How can an antibody cover a helical surface where acidic side chains lie right beside aromatic rings and other nonpolar groups? Burying the nonpolar parts is generally favorable, but each buried charge needs a partner to replace the water it loses. That is the problem posed by this site on a DUF1798 domain-containing protein from Bacillaceae.

Target sequence: MELITSSKELLTLLEECMERFNKHEVKPEKTEEYFFNQVKPSFERATTSIQIWKPLANDWIIKNKPKYIHVTQLDSTIEHIEQVVLQSFYRDINRQRFYNLHHSVEYVVESILDEMESED

Starting antibody Fv: VH: EVQLVQSGAEVKKPGESLKISCKGSGYTSTKNAIGWVRQMPGKGLEWMGDINPNYGIIYYSEKFKVQVTISADKSISTAYLQWSSLKASDTAMYYCARSKKGLRTARAYWGQGTLVTVSS VL: DIVMTQTPLSLSVTPGQPASISCRSSQSLPIFFPDPGYHWYLQKPGQSPQLLIYEVSKRFEGVPDRFSGSGSGTDFTLKISRVEAEDVGVYYCMQAAQFPRTFGQGTKVEIK

In silico complex, binder last:
């Protein structure tokens, strides 16, 4: 599994989370049905994507030593992905905090893709 | 060279709808965020929101999120700012601005501005 | 929201003299990434804003070396070593380290 492909999958997941967060203004009731039918499948998809992406990103950062990304950021990025997924469903944080968590992940993932792309 | 060309000045009445545009050219990627900035007459700059057109991700200022809609059409490299019902207090200059690869959040490129005048 | 406070709000400078503009953030911004999200813009009369300094101290393309930026924590400074007639306009600092993005009030620079 290539780093480019797994990075793009994470960005797709982030887009879905942002759409979900913006779609509903009211906090949902935290029921077992909501968890098992809605939350859990998305969280498992995120966990699977992270398991593929993290070692690839780690190896790439160690080898290429990009200017704006350090390997020490990967654990916090993963934690932020998990929070973005959960909070897109539960909305226990305000919009500004959700935006900042989402952007922190997008920044790292897009920086990797930018370094791998040829662009002027 | 990168250029951002905005739609022309508008004179509107309260209650009317409006959609203004920002068309980009001279770049090979549409993934960089495009932001909208308001400048009321004789006043400073206010951030309204950002859109990442590649993923459809929109970050709104809380002040503006219920007043405007930000959107983009990636196929024609165009971002939009839209009101469903204008108010006299919407009278202002509106700029679009875009980041450049490697500059992160700095707005390297600015449109010429669109003057919106709302008066009875 | 992070408030960016500029001082002075207005500055009248004899050509060839230095100028200094301060920008203070209401809180220390977290440095989640290696580059800080502090930028400076100039809006010349009748024009769109233009980027001068990004990431505290880096000059954008085509910006003369008489412009310099510095700062850390909550205190940031833009300096012009020798003001020229073409430097007239309103200078804005901006933080983009977190949402919402915020600008300072602006500093109007004019020639006496």
């Amino acid at each position: 599994m290539e780093l480019i492909t797994s990075s793009k999958e994470l960005l797709t997941l982030l887009e879905e989370c942002m759409e979900r967060f913006n779609k509903h203004e009211v906090k949902p009731e935290k029921t077992e049905e909501y968890f098992f039918n809605q939350v859990k499948p998305s969280f498992e998809r995120a966990t699977t994507s992270i398991q593929i992406w993290k070692p690839l990103a780690n190896d790439w950062i160690i080898k290429n030593k990009p200017k704006y990304i350090h390997v020490t950021q990967l654990d916090s990025t993963i934690e932020h992905i998990e929070q973005v997924v959960l909070q897109s469903f539960y909305r226990d944080i305000n919009r500004q905090r959700f935006y900042n968590l989402h952007h922190s992940v997008e920044y790292v993932v897009e920086s990797i893709l930018d370094e791998m792309e040829s662009e002027d | 060279e990168v250029q951002l060309v905005q739609s022309g000045a508008e004179v509107k009445k309260p209650g009317e709808s409006l959609k203004i545009s920002c068309k980009g050219s001279g770049y090979t990627s549409t993934k960089n965020a495009i932001g909208w900035v308001r400048q009321m007459p004789g006043k400073g700059l206010e951030w309204m929101g950002d859109i990442n057109p590649n993923y459809g991700i929109i970050y709104y200022s809380e002040k503006f999120k219920v007043q405007v809609t930000i959107s983009a059409d990636k196929s024609i490299s165009t971002a939009y700012l839209q009101w469903s019902s204008l108010k006299a207090s919407d009278t202002a200059m509106y700029y679009c601005a875009r980041s450049k690869k490697g500059l992160r959040t700095a707005r390297a490129y600015w449109g010429q501005g669109t003057l919106v005048t709302v008066s009875s | 929201d992070i408030v960016m406070t500029q001082t002075p709000l207005s500055l009248s400078v004899t050509p060839g003299q230095p100028a200094s503009i301060s920008c203070r953030s209401s809180q220390s911004l977290p440095i989640f990434f290696p580059d800080p999200g502090y930028h400076w813009y100039l809006q010349k009369p009748g024009q769109s804003p233009q980027l001068l300094i990004y990431e505290v101290s880096k000059r954008f393309e085509g910006v003369p070396d008489r412009f310099s930026g510095s700062g850390s924590g909550t205190d940031f400074t833009l300096k012009i070593s020798r003001v020229e007639a073409e430097d007239v306009g309103v200078y804005y600092c901006m933080q983009a380290a977190q949402f919402p993005r915020t600008f300072g009030q602006g500093t109007k620079v004019e020639i006496k």

The prefixes H: and L: mark the antibody's heavy and light chains, and residues without a prefix belong to the target. Numbering is sequential along each chain. All structures here are modeled, so read every effect on binding as a prediction rather than a measurement. Each trial is made from, and compared with, the best design so far, called the template.

## Trial 1: Acid to amide

What follows when L:D35N removes a negative charge from CDR-L1? Predicted binding is essentially unchanged, and the template stays. The aspartate rests against Y68 and hydrogen-bonds to Y107, while the asparagine keeps only the Y68 contact. Elsewhere, H:E62 gains contact with Q96. Neither the charge nor that hydrogen bond seems essential here.

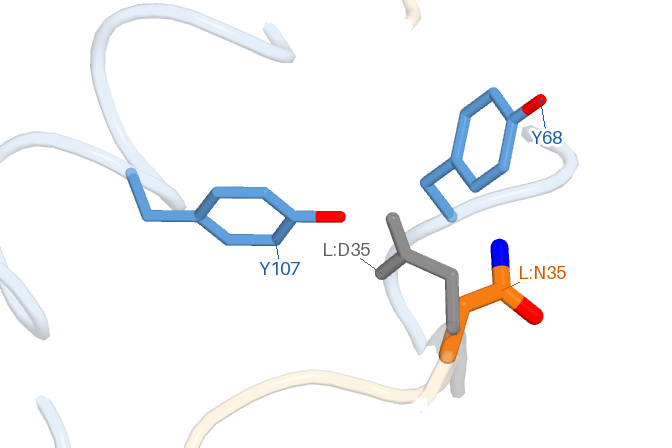
L:D35N beside Y68 and Y107, with the old side chain gray, the new one orange and target residues blue. In every panel, a dashed line is a polar contact in that particular model; a bond that most other predictions lack is treated as absent in the text.

## Trial 2: Arginine in CDR-H2

How does H:Y59R fare? It is predicted to impair binding and is dropped. The tyrosine lies against M18, Y99 and H103 and forms hydrogen bonds with H102 and E106. With arginine, the model cannot place the antibody reliably. A flexible cation is probably a poor substitute for a ring that supplies both packing and polar contacts, even with an acid nearby.

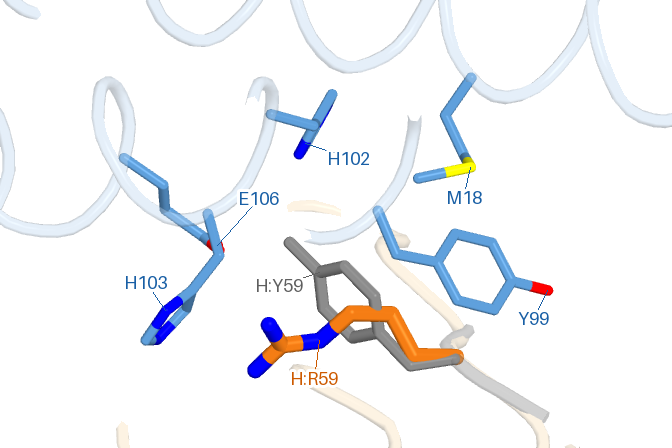
H:Y59R laid onto the template's pose, with M18, Y99, H102, H103 and E106.

## Trial 3: Tryptophan in both chains

What is the effect of H:Y55M + H:I58S + H:Y59W + L:D35W? The variant is inferior by the score, so the template stands. In the template's CDR-H2, H:Y55 covers L11 and E110, while H:I58 only grazes the target. The tryptophans replace H:Y59 and L:D35, both hydrogen-bonding residues. Their bulk may be hard to accommodate, but the pose is uncertain and no single mutation can be blamed.

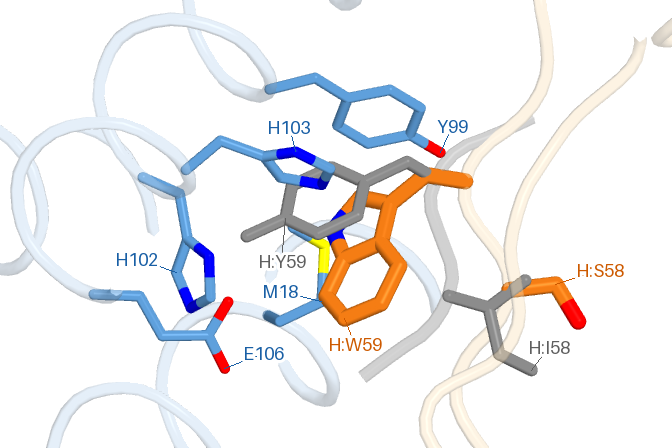
H:Y59W and H:I58S with M18, Y99, H102, H103 and E106.

## Trial 4: Resizing side chains

Does H:Y55A + H:G102E + L:F33S + L:F99W help or hurt? It is expected to reduce affinity and is set aside. It removes the rings of H:Y55 and L:F33, the latter lying across S104, Y107 and V108. It also adds an acid to CDR-H3 near Y68 and enlarges L:F99, which fits against Y99, N100 and H103 from CDR-L3. Disrupted aromatic packing is a plausible cause, though no dependable pose confirms it.

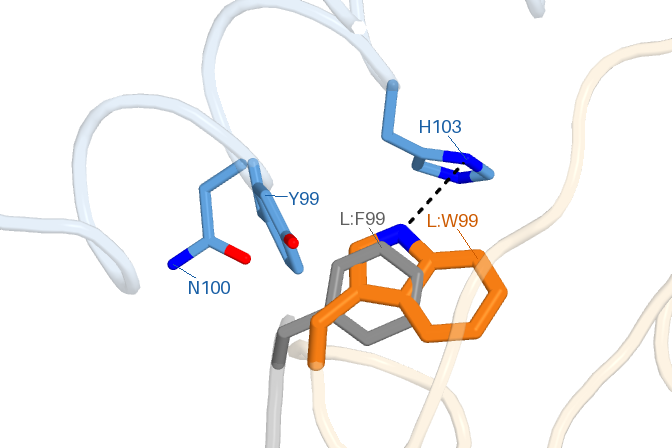
L:F99W with Y99, N100 and H103.

## Trial 5: Branched to aromatic

What does H:I57Y do in CDR-H2? It is predicted to improve binding, and the variant becomes the template. Isoleucine touches E15 and H102; tyrosine keeps those contacts and also reaches M18 and E106. The broader ring appears to suit this mixed polar and nonpolar patch, enough to outweigh the hydrogen bonds to E106 that H:N52 and H:Y59 lose in this model.

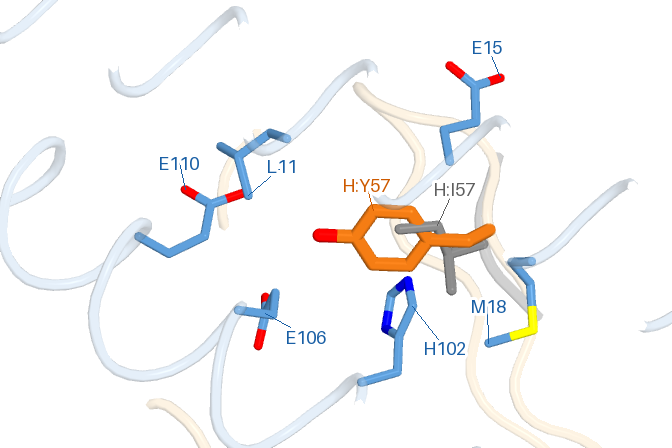
H:I57Y with L11, E15, M18, H102, E106 and E110.

## Trial 6: Shifting polarity

Where does H:Y55L + L:F32H + L:E55L + L:A96S lead? This variant is less likely to bind, by the model, and is not kept. In the template, H:Y55 contacts L11, and L:F32 sits against S76 and H80 while its backbone hydrogen-bonds to Q73. L:E55 merely brushes Y68, and L:A96 has no lasting contact. Replacing the contacting aromatics may be the cost, but the variant's placement is too uncertain to tell.

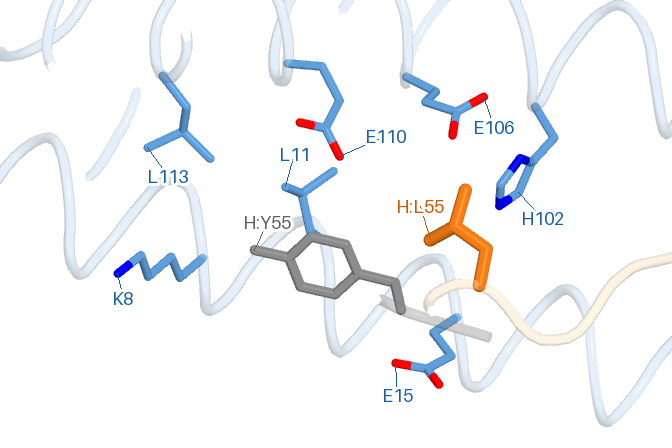
H:Y55L with nearby target residues, including L11, E15 and E110.

## Trial 7: Threonine in CDR-H1

How does the design respond to H:K31T? The mutation is expected to enhance affinity greatly and joins the template. Lysine forms salt bridges with D114 and E117, whereas threonine nestles against E110 and D114 and hydrogen-bonds to D114. In CDR-H3, H:K101 gains a hydrogen bond to the E117 backbone, and H:R104 a salt bridge with E110.

Exposed salt bridges often yield little, because water competes for the charges and a long side chain must give up mobility. A short polar residue may fit more snugly here and let the neighboring loop engage the acids.

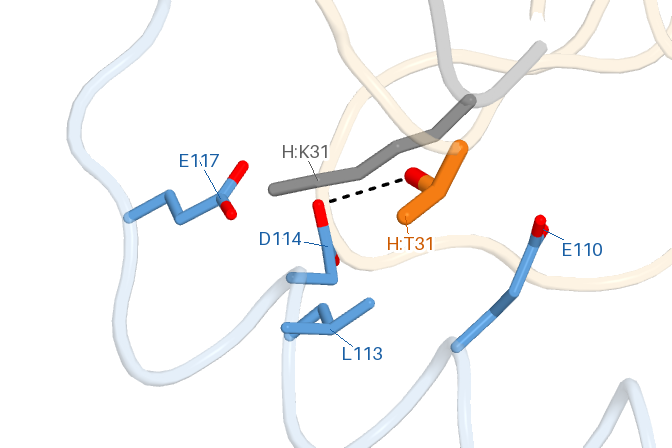
H:K31T with E110, L113, D114 and E117.

## Trial 8: The amide revisited

Does L:D35N behave differently in the current template? Again, predicted binding is about level, and aspartate is retained. This time asparagine preserves the hydrogen bond to Y107 but loses the packing against Y68 and Y107. The newly gained H:K101 and H:R104 interactions disappear, as does a close approach of like charges between L:K58 and K67. These changes may offset one another.

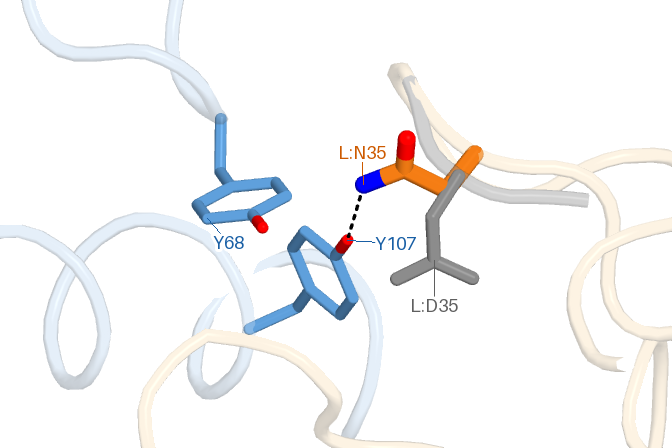
L:D35N with Y68 and Y107.

## Trial 9: Changes across several loops

What comes of H:S29G + H:I58T + H:K101N + L:F99M? The set is predicted to impair binding severely and is discarded. H:K101 lies against D114 and E119 and bonds to the E117 backbone, but asparagine holds none of these contacts. L:M99 keeps the phenylalanine's neighbors and its backbone hydrogen bond to N100, while H:G29 and H:T58 only skim the target.

Elsewhere, H:Y57 gains a hydrogen bond to E110 and H:E62 loses packing against R95. Losing the lysine among acids, or the flat ring at L:99, could explain the decline, but this trial cannot separate them.

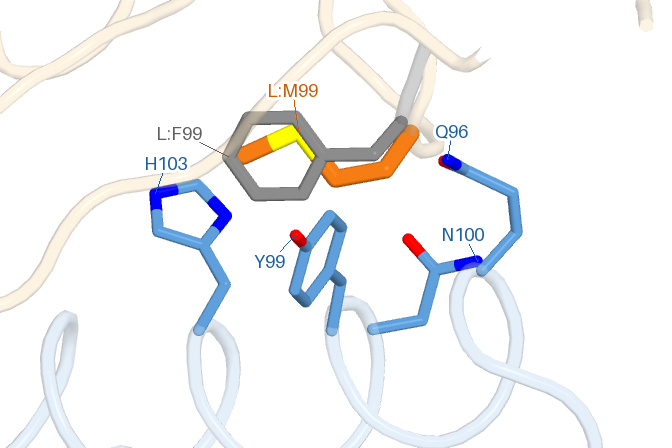
L:F99M with Q96, Y99, N100 and H103.

## Trial 10: Tyrosine, proline and others

How does H:S29G + H:Y59I + H:L103R + L:P100A compare? It is far inferior by the score, leaving the template in place. H:S29 and H:L103 have no stable target contacts to lose, whereas L:P100 rests on Q96 and H:Y59 bonds to H102 and E106. Isoleucine cannot make those side-chain hydrogen bonds. Trial 2 makes the lost tyrosine a reasonable suspect, although no reliable pose emerges and the other mutations may contribute.

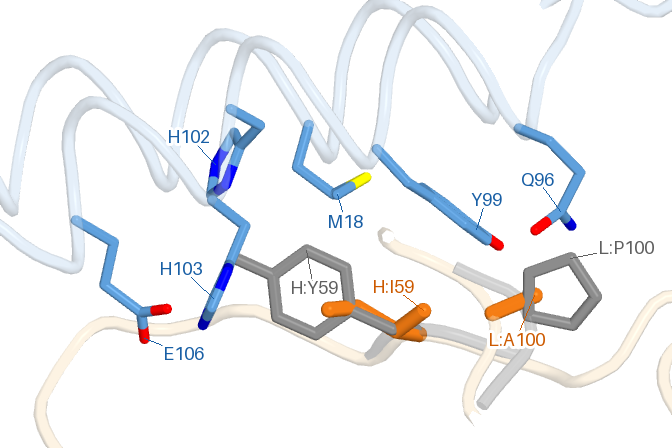
H:Y59I and L:P100A laid onto the template's pose, with M18, Q96, Y99, H102, H103 and E106.

## Trial 11: Glycine with conservative swaps

What happens with H:S99N + L:I31V + L:D35G + L:R101K? The variant is about as likely to bind, by the model, and is not adopted. Glycine gives up the aspartate's contacts with Y68 and Y107. The other positions have little or no target contact before or after. H:R104 gains packing against S111 and H:E62 loses it against R95, but the contacts do not clearly explain the even result.

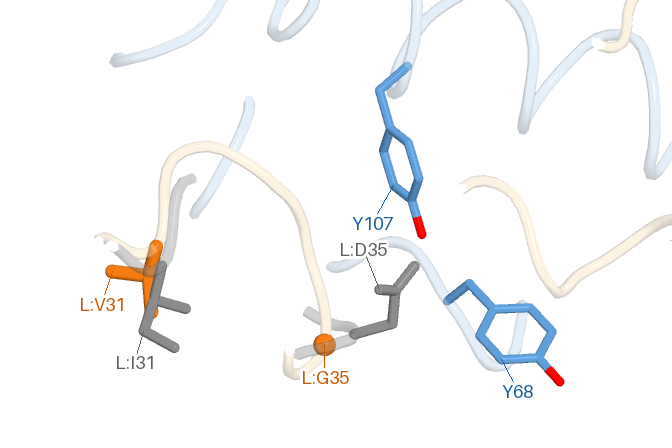
L:D35G and L:I31V with Y68 and Y107.

## Trial 12: Glycine alone

What does L:D35G do by itself? Alone, it is expected to reduce affinity, so the template is unchanged. The contacts with Y68 and Y107 vanish again, although H:R104 picks up a salt bridge with E106 and contact with S111. A side chain at L:35 thus seems useful, perhaps also for steadying the loop. Its loss is apparently offset by the accompanying mutations in trial 11.

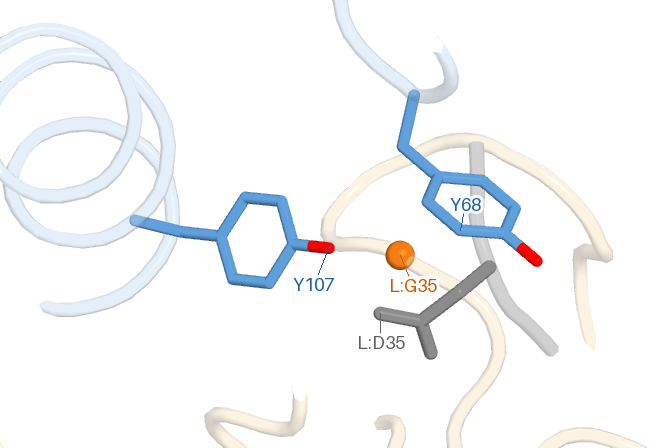
L:D35G with Y68 and Y107.

## Trial 13: Reworking CDR-L1

How does H:S29G + L:F32L + L:P34L + L:D35S turn out? It is predicted to impair binding and goes no further. L:P34 lies against Y68 and Y107, and leucine maintains neither contact. L:S35 still meets Y68 but lacks the hydrogen bond to Y107. Positions H:29 and L:32 make little or no contact either way. A looser hold on Y107 or the loss of proline's rigidity may be responsible.

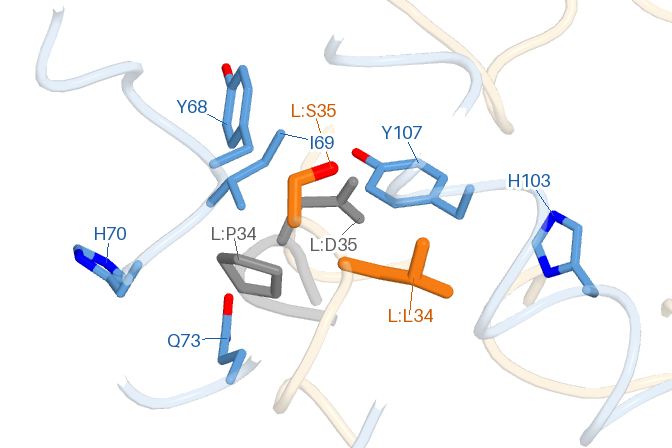
L:P34L and L:D35S with nearby target residues, including Y68, Q73 and Y107.

## Trial 14: Redistributing charge

What results from H:Y55R + H:L103A + L:P30D + L:D35G? The combination is superior by the score and becomes the template. H:Y55 lies against L11, T12 and E15. Arginine keeps the packing with L11 and E15, hydrogen-bonds to T12 and forms a salt bridge with E15. Neither H:103 nor L:30 has steady target contact before or after, and L:G35 again loses Y68 and Y107.

Meanwhile, H:R104 moves its salt bridge from E110 to D114, and L:K58 no longer sits close to K67. The new arginine's match to its patch is an appealing explanation, but no variant tests it alone.

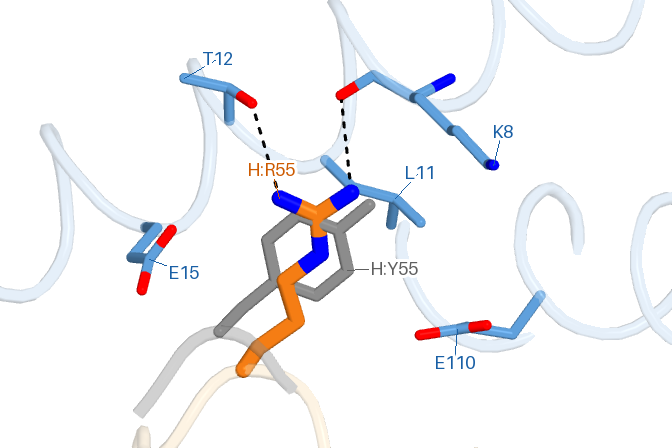
H:Y55R with K8, L11, T12, E15 and E110.

## What the target wants

The best design comes from trial 14 and carries H:K31T + H:Y55R + H:I57Y + H:L103A + L:P30D + L:D35G. It is predicted to bind far better than the starting antibody, and its interface is modeled with confidence.

Final sequence: VH: EVQLVQSGAEVKKPGESLKISCKGSGYTSTTNAIGWVRQMPGKGLEWMGDINPNRGYIYYSEKFKVQVTISADKSISTAYLQWSSLKASDTAMYYCARSKKGARTARAYWGQGTLVTVSS VL: DIVMTQTPLSLSVTPGQPASISCRSSQSLDIFFPGPGYHWYLQKPGQSPQLLIYEVSKRFEGVPDRFSGSGSGTDFTLKISRVEAEDVGVYYCMQAAQFPRTFGQGTKVEIK

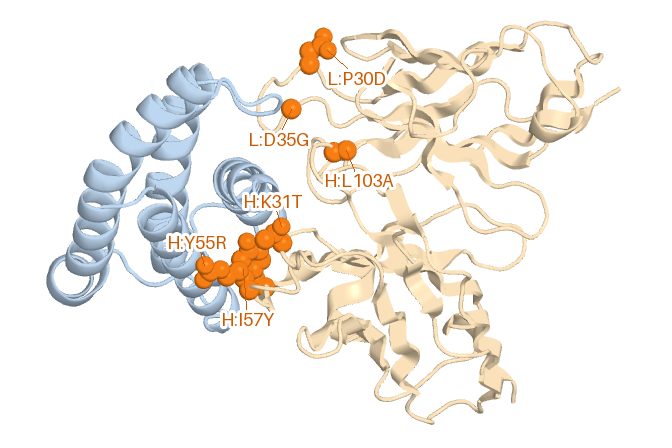
The final complex, with the target pale blue, the antibody pale orange and side chains that differ from the start as orange spheres.

The predictions favor an aromatic center, with tyrosines at H:57 and H:59 over M18, H102 and their neighbors. L:F99 covers Y99, N100 and H103, while L:F33 and L:P34 extend the packing to V108 and Y107. These light-chain residues look worth keeping, though they are changed only in combinations.

Around that center, the models favor polar partners for the target's acids. The clearest case is a short, hydrogen-bonding threonine at H:31 beside D114. Arginine at H:55 facing E15, and H:K101 and H:R104 near D114, fit the pattern on less direct evidence. At L:35, aspartate and asparagine serve about equally, while glycine is tolerated only alongside certain other mutations.

The predictions argue against replacing H:Y59, stripping several packing residues at once, or choosing by charge alone: lysine at H:31 and arginine at H:59 are both placed near acids, yet each is expected to bind less well than its neutral counterpart.